Nanobody design against the Spo0A C-terminal domain

Target, a Eubacteriales protein containing the C-terminal domain of sporulation initiation factor Spo0A: MDAEQLLRHLGATGRLVGFQYAAYMIDRVVREPNDIQLITKRLYPETARRFHTSASAVERAVRTLVRVIWQKEDHSFFNEVVGVPLTHSPSVSDFIDMSAAFLRRLNAQENTDESAYPSK

Starting binder, a 118-residue nanobody: QVQLVEYGGGSVQAGGYLRLSCVASGSISSFGLLGWYRQAPGKERELVASITRSGVTAYADSVKGRFTISRDNAKNTVYLQMNSLKPEDTAVYYCAAVRIKGGFRRYWGQGTQVTVSS

Predicted complex (target, then binder):
């Protein structure tokens, strides 16, 4: 599963401009977990450069995306992704970090459990 | 201990269709995520389609518009309807289920062969 597929399962659509930005940043943090600690100094500016926009526009668009996901009537999959039932909408930083952590767990579980079943 | 068994694989001509079924030995409503993967000879296993407990679906770009994933909780079954089949769809197809609550765990079926001849 990649970041775009995860975002679609969370209830996001590609019509939201923040979809592309969030997908890019999640994929970055999957590969480089420490980049989340530099979200304002690196992730936002580098995402803005890649998509020909401003760092503030990136942050606002992803914050809107997170709000849309949180406001879904059925966000049970979102609670499963984060591993605890959240009572408040997460920050953009927490959302990116939690999403990347979920994808890392899923990818690690695929490699581990594949040896427990016959596979060709 | 959940068992997943795939049915409906076989050989078909290009442009044809197949319907895969994956029957679980227990309730599929306990899984947060259900999916179909495929592996062609010499290639890595890839996600083809997935569906959440609430019915939200996602597809690989290579199958979008041709394949449809669905679930029937009463029958503990996950389906993959495959239309407009191409030789590139030739692979072993695997059912997968992910239980997220109570410990993150993924379960695999043993796979079913799909062969599409030109």
């Amino acid at each position: 599963m990649d970041a775009e597929q995860l975002l679609r399962h969370l209830g996001a659509t590609g019509r939201l401009v923040g979809f592309q930005y969030a997908a890019y940043m999640i994929d970055r943090v999957v590969r480089e977990p420490n980049d989340i600690q530099l979200i304002t100094k690196r992730l936002y500016p580098e995402t803005a450069r890649r998509f020909h926009t401003s760092a503030s526009a990136v942050e606002r668009a992803v914050r809107t995306l997170v709000r849309v996901i949180w406001q879904k009537e059925d966000h049970s999959f979102f609670n499963e992704v984060v591993g605890v039932p959240l009572t408040h909408s997460p920050s953009v930083s927490d959302f990116i970090d939690m999403s990347a952590a979920f994808l890392r767990r899923l990818n690690a579980q695929e490699n581990t459990d594949e040896s427990a079943y016959p596979s060709k | 201990q959940v068992q997943l068994v795939e049915y409906g694989g076989g050989s078909v001509q290009a442009g044809g269709y197949l319907r895969l079924s994956c029957v679980a030995s227990g309730s599929i409503s306990s899984f947060g995520l259900l999916g179909w993967y495929r592996q062609a000879p010499g290639k890595e296993r890839e996600l083809v389609a997935s569906i959440t407990r609430s019915g939200v679906t996602a597809y690989a770009d290579s199958v979008k518009g041709r394949f449809t994933i669905s679930r029937d909780n009463a029958k503990n079954t996950v389906y993959l309807q495959m239309n407009s089949l191409k030789p590139e769809d030739t692979a072993v197809y695997y059912c997968a289920a992910v239980r997220i609550k109570g410990g993150f765990r993924r379960y695999w079926g043993q796979g079913t062969q799909v062969t599409v001849s030109s």

The site is mostly helical and includes the target's Gln5, Arg8, His9, Phe77, Glu80, Phe102, Arg105, Leu106, Gln109 and Glu110, with Met1 and Asp74 in loops. Nanobody residues are numbered sequentially, not by an antibody scheme. All structures here are computer predictions, and every outcome comes from scoring their interfaces rather than from measurement. Each mutant carries one replacement in the binder and is compared with the reference, the best design up to that point.

1. Q: Arg99 in the binder's CDR3 has no consistent contact with the target. What does R99L do?
A: The mutant scores below the reference and cannot be placed reliably on the target. Contacts do not explain this, though the arginine may support the loop's shape.

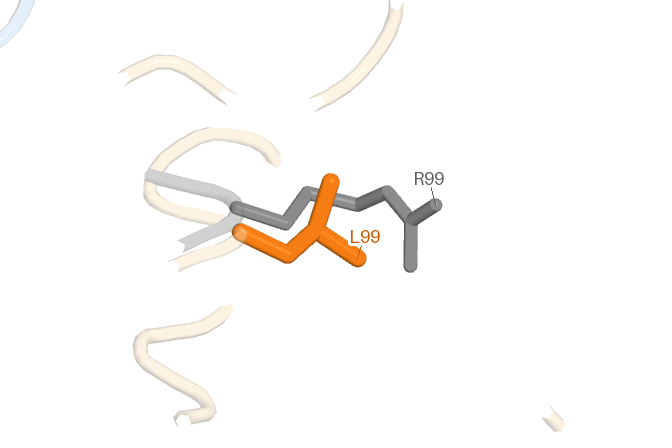
R99L has no target residue near enough to draw; close-ups show the old side chain in gray, the new in orange and target residues in blue. Throughout, dashed lines are the polar contacts of just the one model drawn; the description keeps to bonds found in a majority of the models.

2. Q: The binder's Phe104, in CDR3, rests against the target's Phe102, Arg105, Leu106 and Gln109. How does F104K fare?
A: It ranks worse, and its docking is uncertain. Lysine probably suits this patch poorly, bringing positive charge to hydrophobic side chains and an arginine.

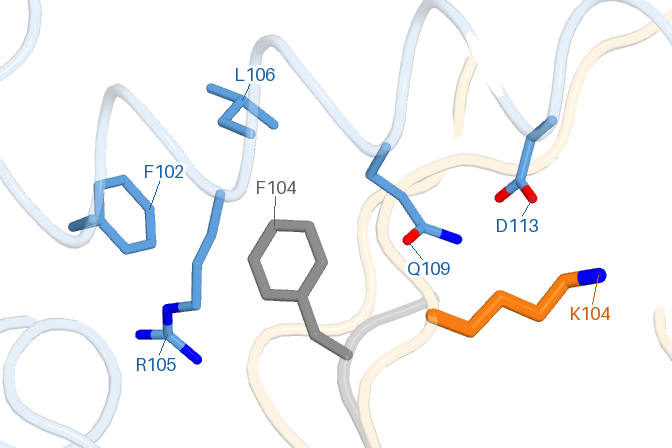
F104K, laid onto the earlier design's pose, with target Phe102, Arg105, Leu106, Gln109 and Asp113.

3. Q: Tyr107 in the binder's CDR3 only grazes the target's Tyr117. What follows from Y107I?
A: This mutant underperforms in silico, with no dependable binding mode. So light a contact hardly accounts for that; the ring may help organize the base of CDR3.

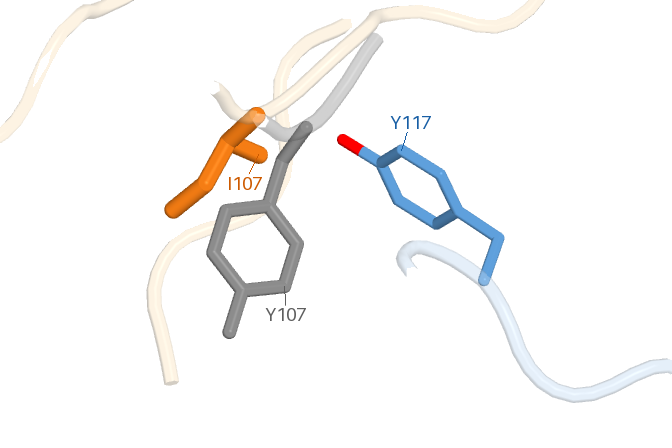
Y107I beside target Tyr117.

4. Q: The binder's Ile100, also in CDR3, lies against the target's Glu80 and Phe102. What is the effect of I100V?
A: The replacement is predicted to be harmful, and the complex becomes uncertain. Valine is similarly branched but one carbon shorter, so isoleucine's extra reach may be needed to fill the space by Phe102.

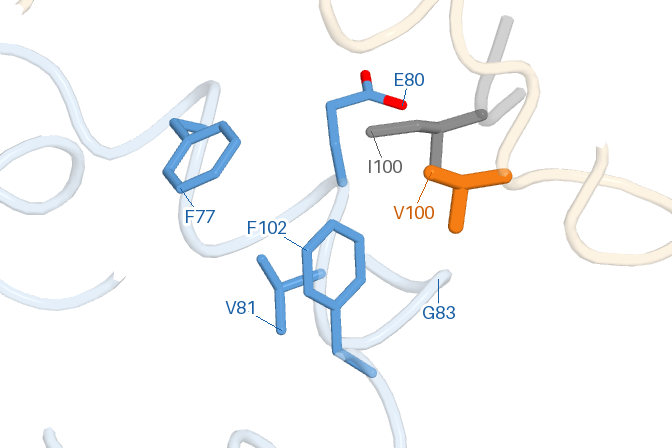
I100V among target Phe77, Glu80, Val81, Gly83 and Phe102.

5. Q: F104Q puts a neutral, polar side chain where the binder's phenylalanine meets target Phe102, Arg105, Leu106 and Gln109. How does it compare?
A: It scores below the reference, without a trustworthy pose. Taken with lysine, this suggests that the patch prefers a nonpolar partner and that charge is not the only problem.

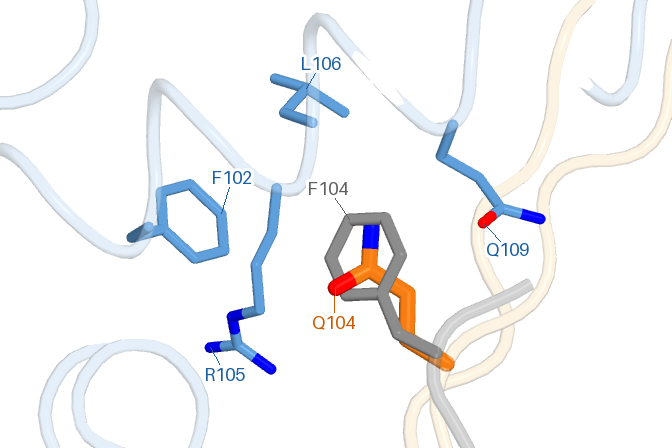
F104Q, laid onto the earlier design's pose, with target Phe102, Arg105, Leu106 and Gln109.

6. Q: Thr57 in the binder's CDR2 brushes the target's His9. What happens with T57P?
A: The mutant ranks far better and becomes the reference. Pro57 touches target Arg8 and His9 only lightly, too little to explain the gain. Proline restricts the backbone, and may steady the binder's neighboring Val56 and Ala58, which both lie against His9.

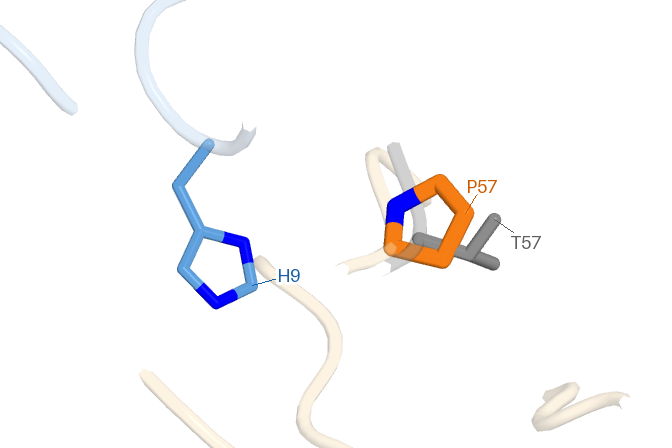
T57P next to target His9.

7. Q: The binder's Arg106, in CDR3, lies against the target's Glu110, forms a salt bridge with it and hydrogen-bonds to the backbone of target Leu106. What does R106F do?
A: It outperforms the reference in silico and is carried forward. The polar bonds are gone, and the ring sits against target Leu106, Gln109 and Glu110. Broad, flat packing on this helix seems to be worth more than a salt bridge that must compete with water.

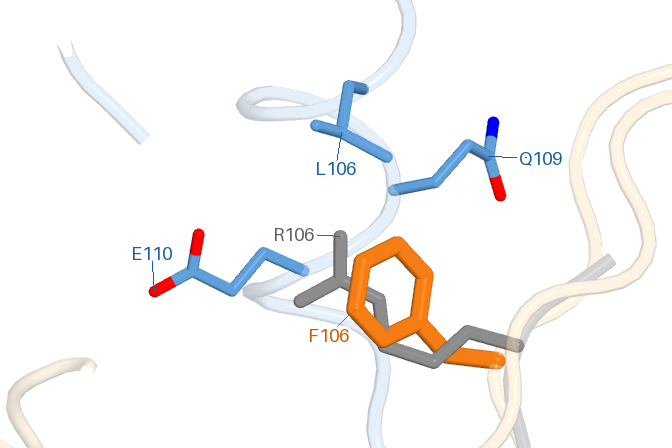
R106F with target Leu106, Gln109 and Glu110.

8. Q: Gly32 in the binder's CDR1 makes marginal contact with the target's Phe77 and Glu80. How does G32R fare?
A: It scores far below the reference, and no convincing complex emerges. Arginine could in principle pair with Glu80, but there may be no room for it, or the loop may need glycine's backbone freedom.

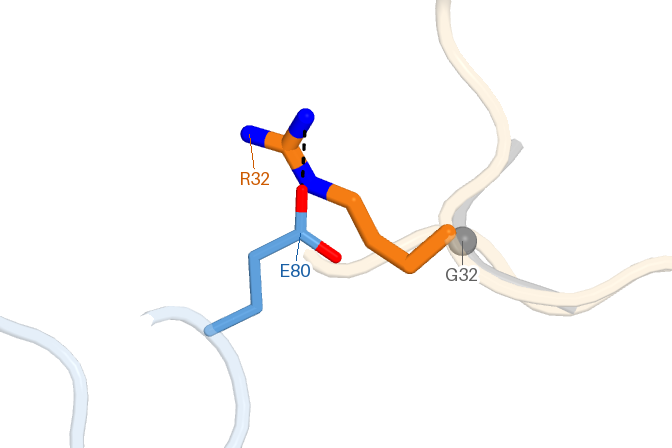
G32R near target Glu80.

9. Q: The binder's Phe104 still sits on target Phe102, Arg105, Leu106 and Gln109. What is the result of F104W?
A: The mutant ranks far worse, and its position on the target is unresolved. Tryptophan keeps the aromatic character, so its larger double ring is the likely difficulty.

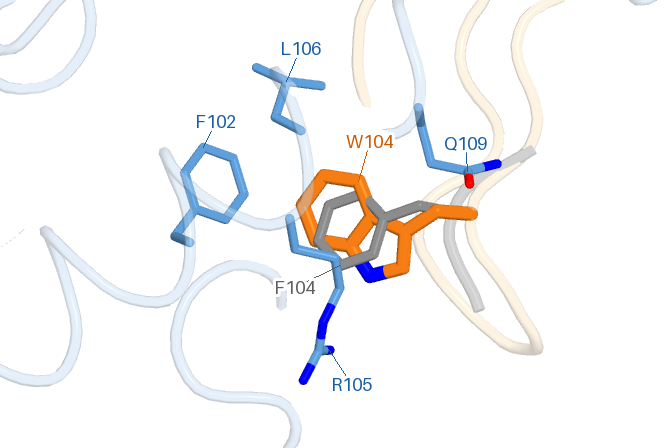
F104W with target Phe102, Arg105, Leu106 and Gln109.

10. Q: F104I sets a branched aliphatic side chain in place of the binder's ring, against the same target Phe102, Arg105, Leu106 and Gln109. How does it compare?
A: It is predicted to be helpful, and this mutant is the new reference. Ile104 keeps all of those partners. With lysine, glutamine and tryptophan each falling short, the patch appears to favor a compact hydrophobic group, aromatic or not.

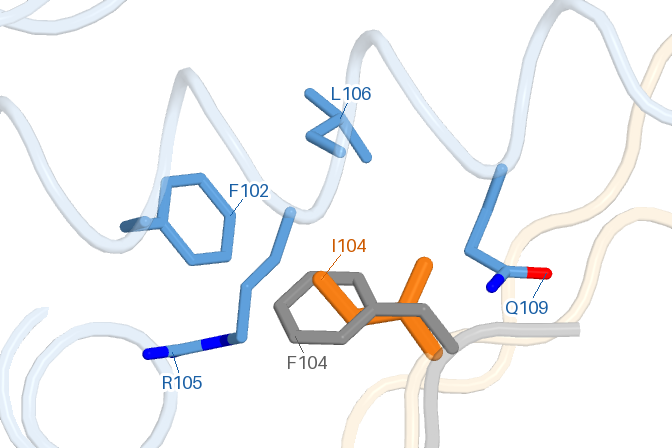
F104I with target Phe102, Arg105, Leu106 and Gln109.

11. Q: Leu34 in the binder's CDR1 makes no lasting contact with the target. What does L34H do?
A: It ranks about level with the reference, which stays in place. His34 also remains clear of the target, which probably explains the indifference, although an interface score says little about the nanobody's own stability.

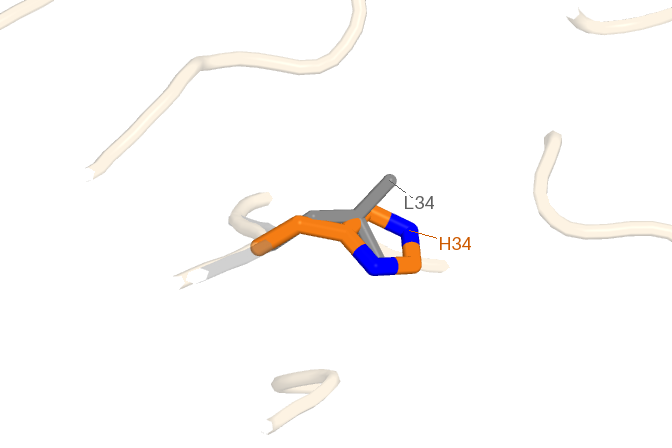
L34H, with no target residue close enough to draw.

12. Q: The binder's Pro57 skims the target's Arg8 and His9. What follows from P57H?
A: The mutant underperforms in silico. His57 has the same faint contacts, so these do not explain the drop. Proline outranks both threonine and histidine, which fits a role in shaping the CDR2 backbone.

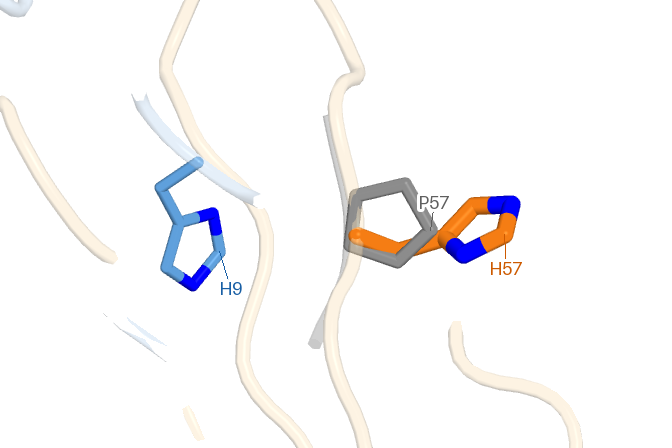
P57H next to target His9.

13. Q: The binder's Phe106 covers target Leu106, Gln109 and Glu110. What happens with F106M?
A: It scores far below the reference and has no reliable pose. Hydrophobicity alone seems insufficient here. Methionine and arginine are both flexible chains, and neither may supply the rigid face that phenylalanine presents.

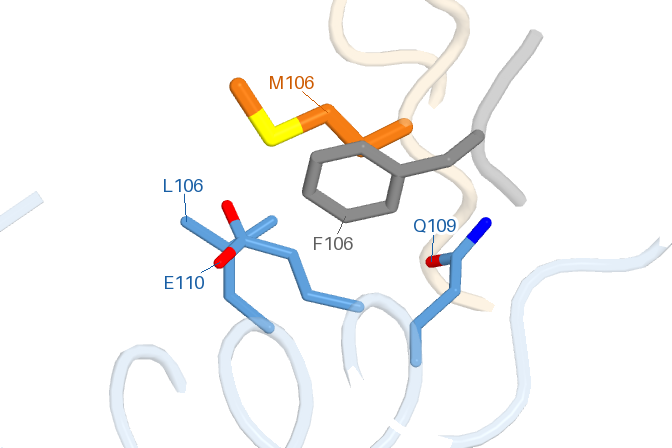
F106M with target Leu106, Gln109 and Glu110.

14. Q: Ser54 in the binder's CDR2 hydrogen-bonded to the target's Asp74 in the starting design and now just brushes it. What is the effect of S54G?
A: The replacement is predicted to be harmless but brings no clear gain, so it is not kept. Gly54 stays in light contact with Asp74, suggesting that the hydroxyl contributes little by this stage.

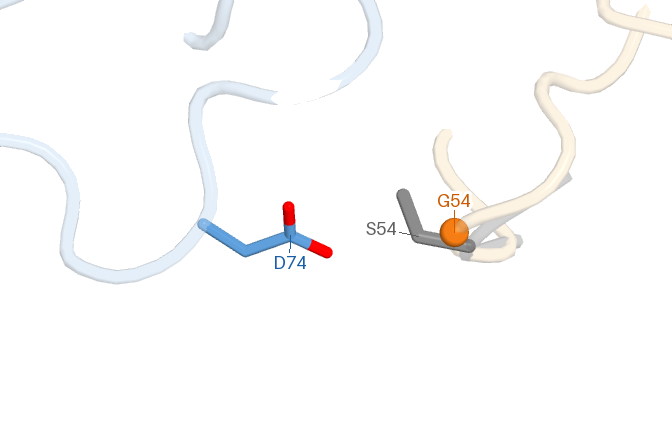
S54G beside target Asp74.

15. Q: Ala58 in the binder's CDR2 nestles against the target's Gln5 and His9. How does A58Q fare?
A: It ranks far worse, and the prediction no longer settles on a credible complex. A methyl group probably fits where the two surfaces come close, while the longer glutamine would crowd the target's helix.

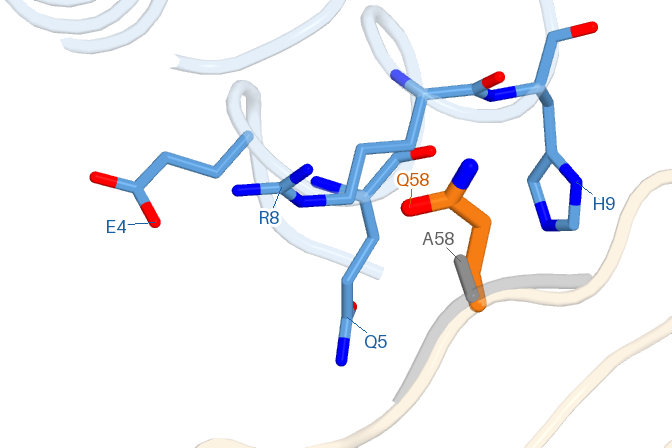
A58Q, laid onto the earlier design's pose, with target Glu4, Gln5, Arg8 and His9.

16. Q: Lys101 in the binder's CDR3 now has only a glancing contact with the target's Glu80. What does K101P do?
A: The score is essentially unchanged, and the reference stands. Pro101 grazes Glu80 as well. The positive charge appears dispensable, and the loop seems to accept a proline without benefiting from it.

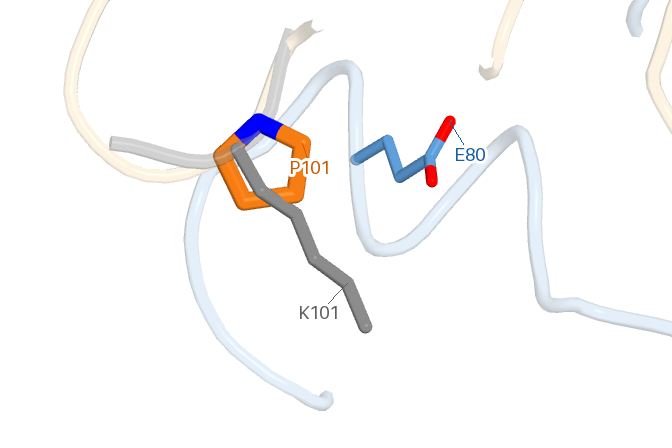
K101P near target Glu80.

17. Q: Val98 in the binder's CDR3 makes slight contact with the target's Leu106. What is the result of V98F?
A: This mutant underperforms by a wide margin in silico, leaving its docking in doubt. A ring might reach further toward Leu106, but its bulk may instead displace CDR3 from its packed arrangement.

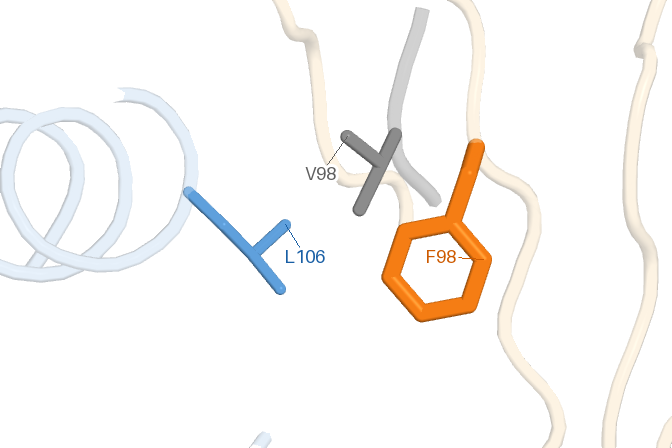
V98F near target Leu106.

18. Q: Arg53 in the binder's CDR2 forms a salt bridge with the target's Glu80. What happens with R53S?
A: The two designs rank about equally, so arginine is retained. Ser53 loses the bridge and only skims target Ser76. The charge pair probably adds little, as is common when water can reach it.

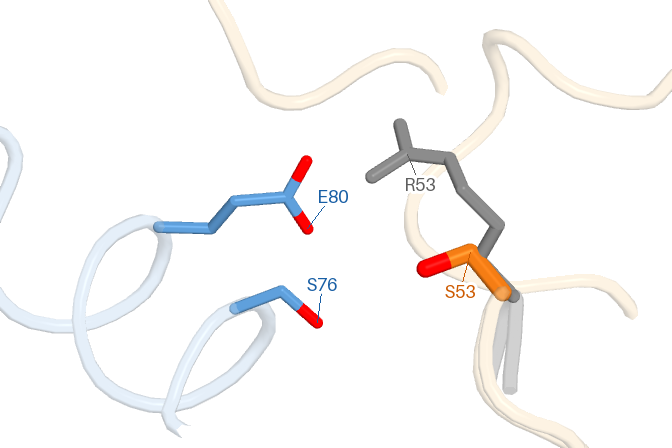
R53S with target Ser76 and Glu80.

The best design carries T57P, R106F and F104I. It ranks far better than the start, and its interface is predicted with confidence.

Final sequence: QVQLVEYGGGSVQAGGYLRLSCVASGSISSFGLLGWYRQAPGKERELVASITRSGVPAYADSVKGRFTISRDNAKNTVYLQMNSLKPEDTAVYYCAAVRIKGGIRFYWGQGTQVTVSS

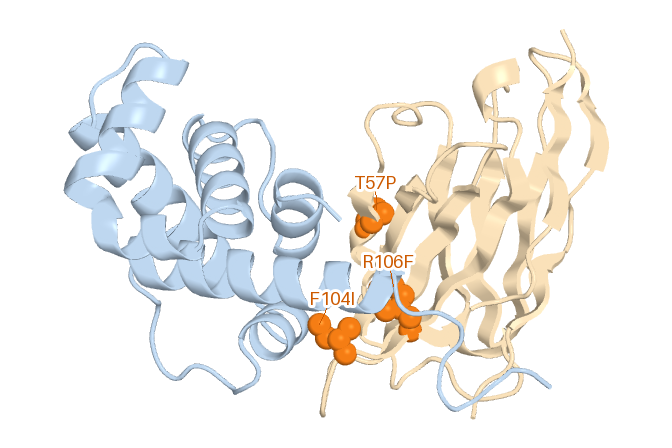
The whole final complex, with the target in pale blue, the binder in pale orange and side chains that differ from the start as orange spheres.

Against this target, the predictions favor close packing by side chains of well-matched size. In CDR3, they favor the binder's Ile100 against target Phe77, Glu80 and Phe102, a compact hydrophobe such as Ile104 against target Phe102, Arg105, Leu106 and Gln109, and an aromatic ring at binder position 106 over target Leu106, Gln109 and Glu110.

The other modelled anchor is the target's His9. The binder's Leu33, Thr52, Val56 and Ala58 surround it, while Ser50 and the Val56 backbone hydrogen-bond to it. Of these, only Ala58 was varied, and the result points to a small side chain. Proline is favored next door at 57, probably for its rigidity.

The predictions argue against added bulk at binder positions 32, 58 and 98, a shorter side chain at 100, polar or oversized groups at 104, and flexible chains at 106. The binder's Arg99 and Tyr107 also seem worth keeping despite their limited contact. Positions 34, 53, 54 and 101 each tolerate the replacement tried, and salt bridges to the target's Glu80 and Glu110 appear to matter less than a snug nonpolar fit.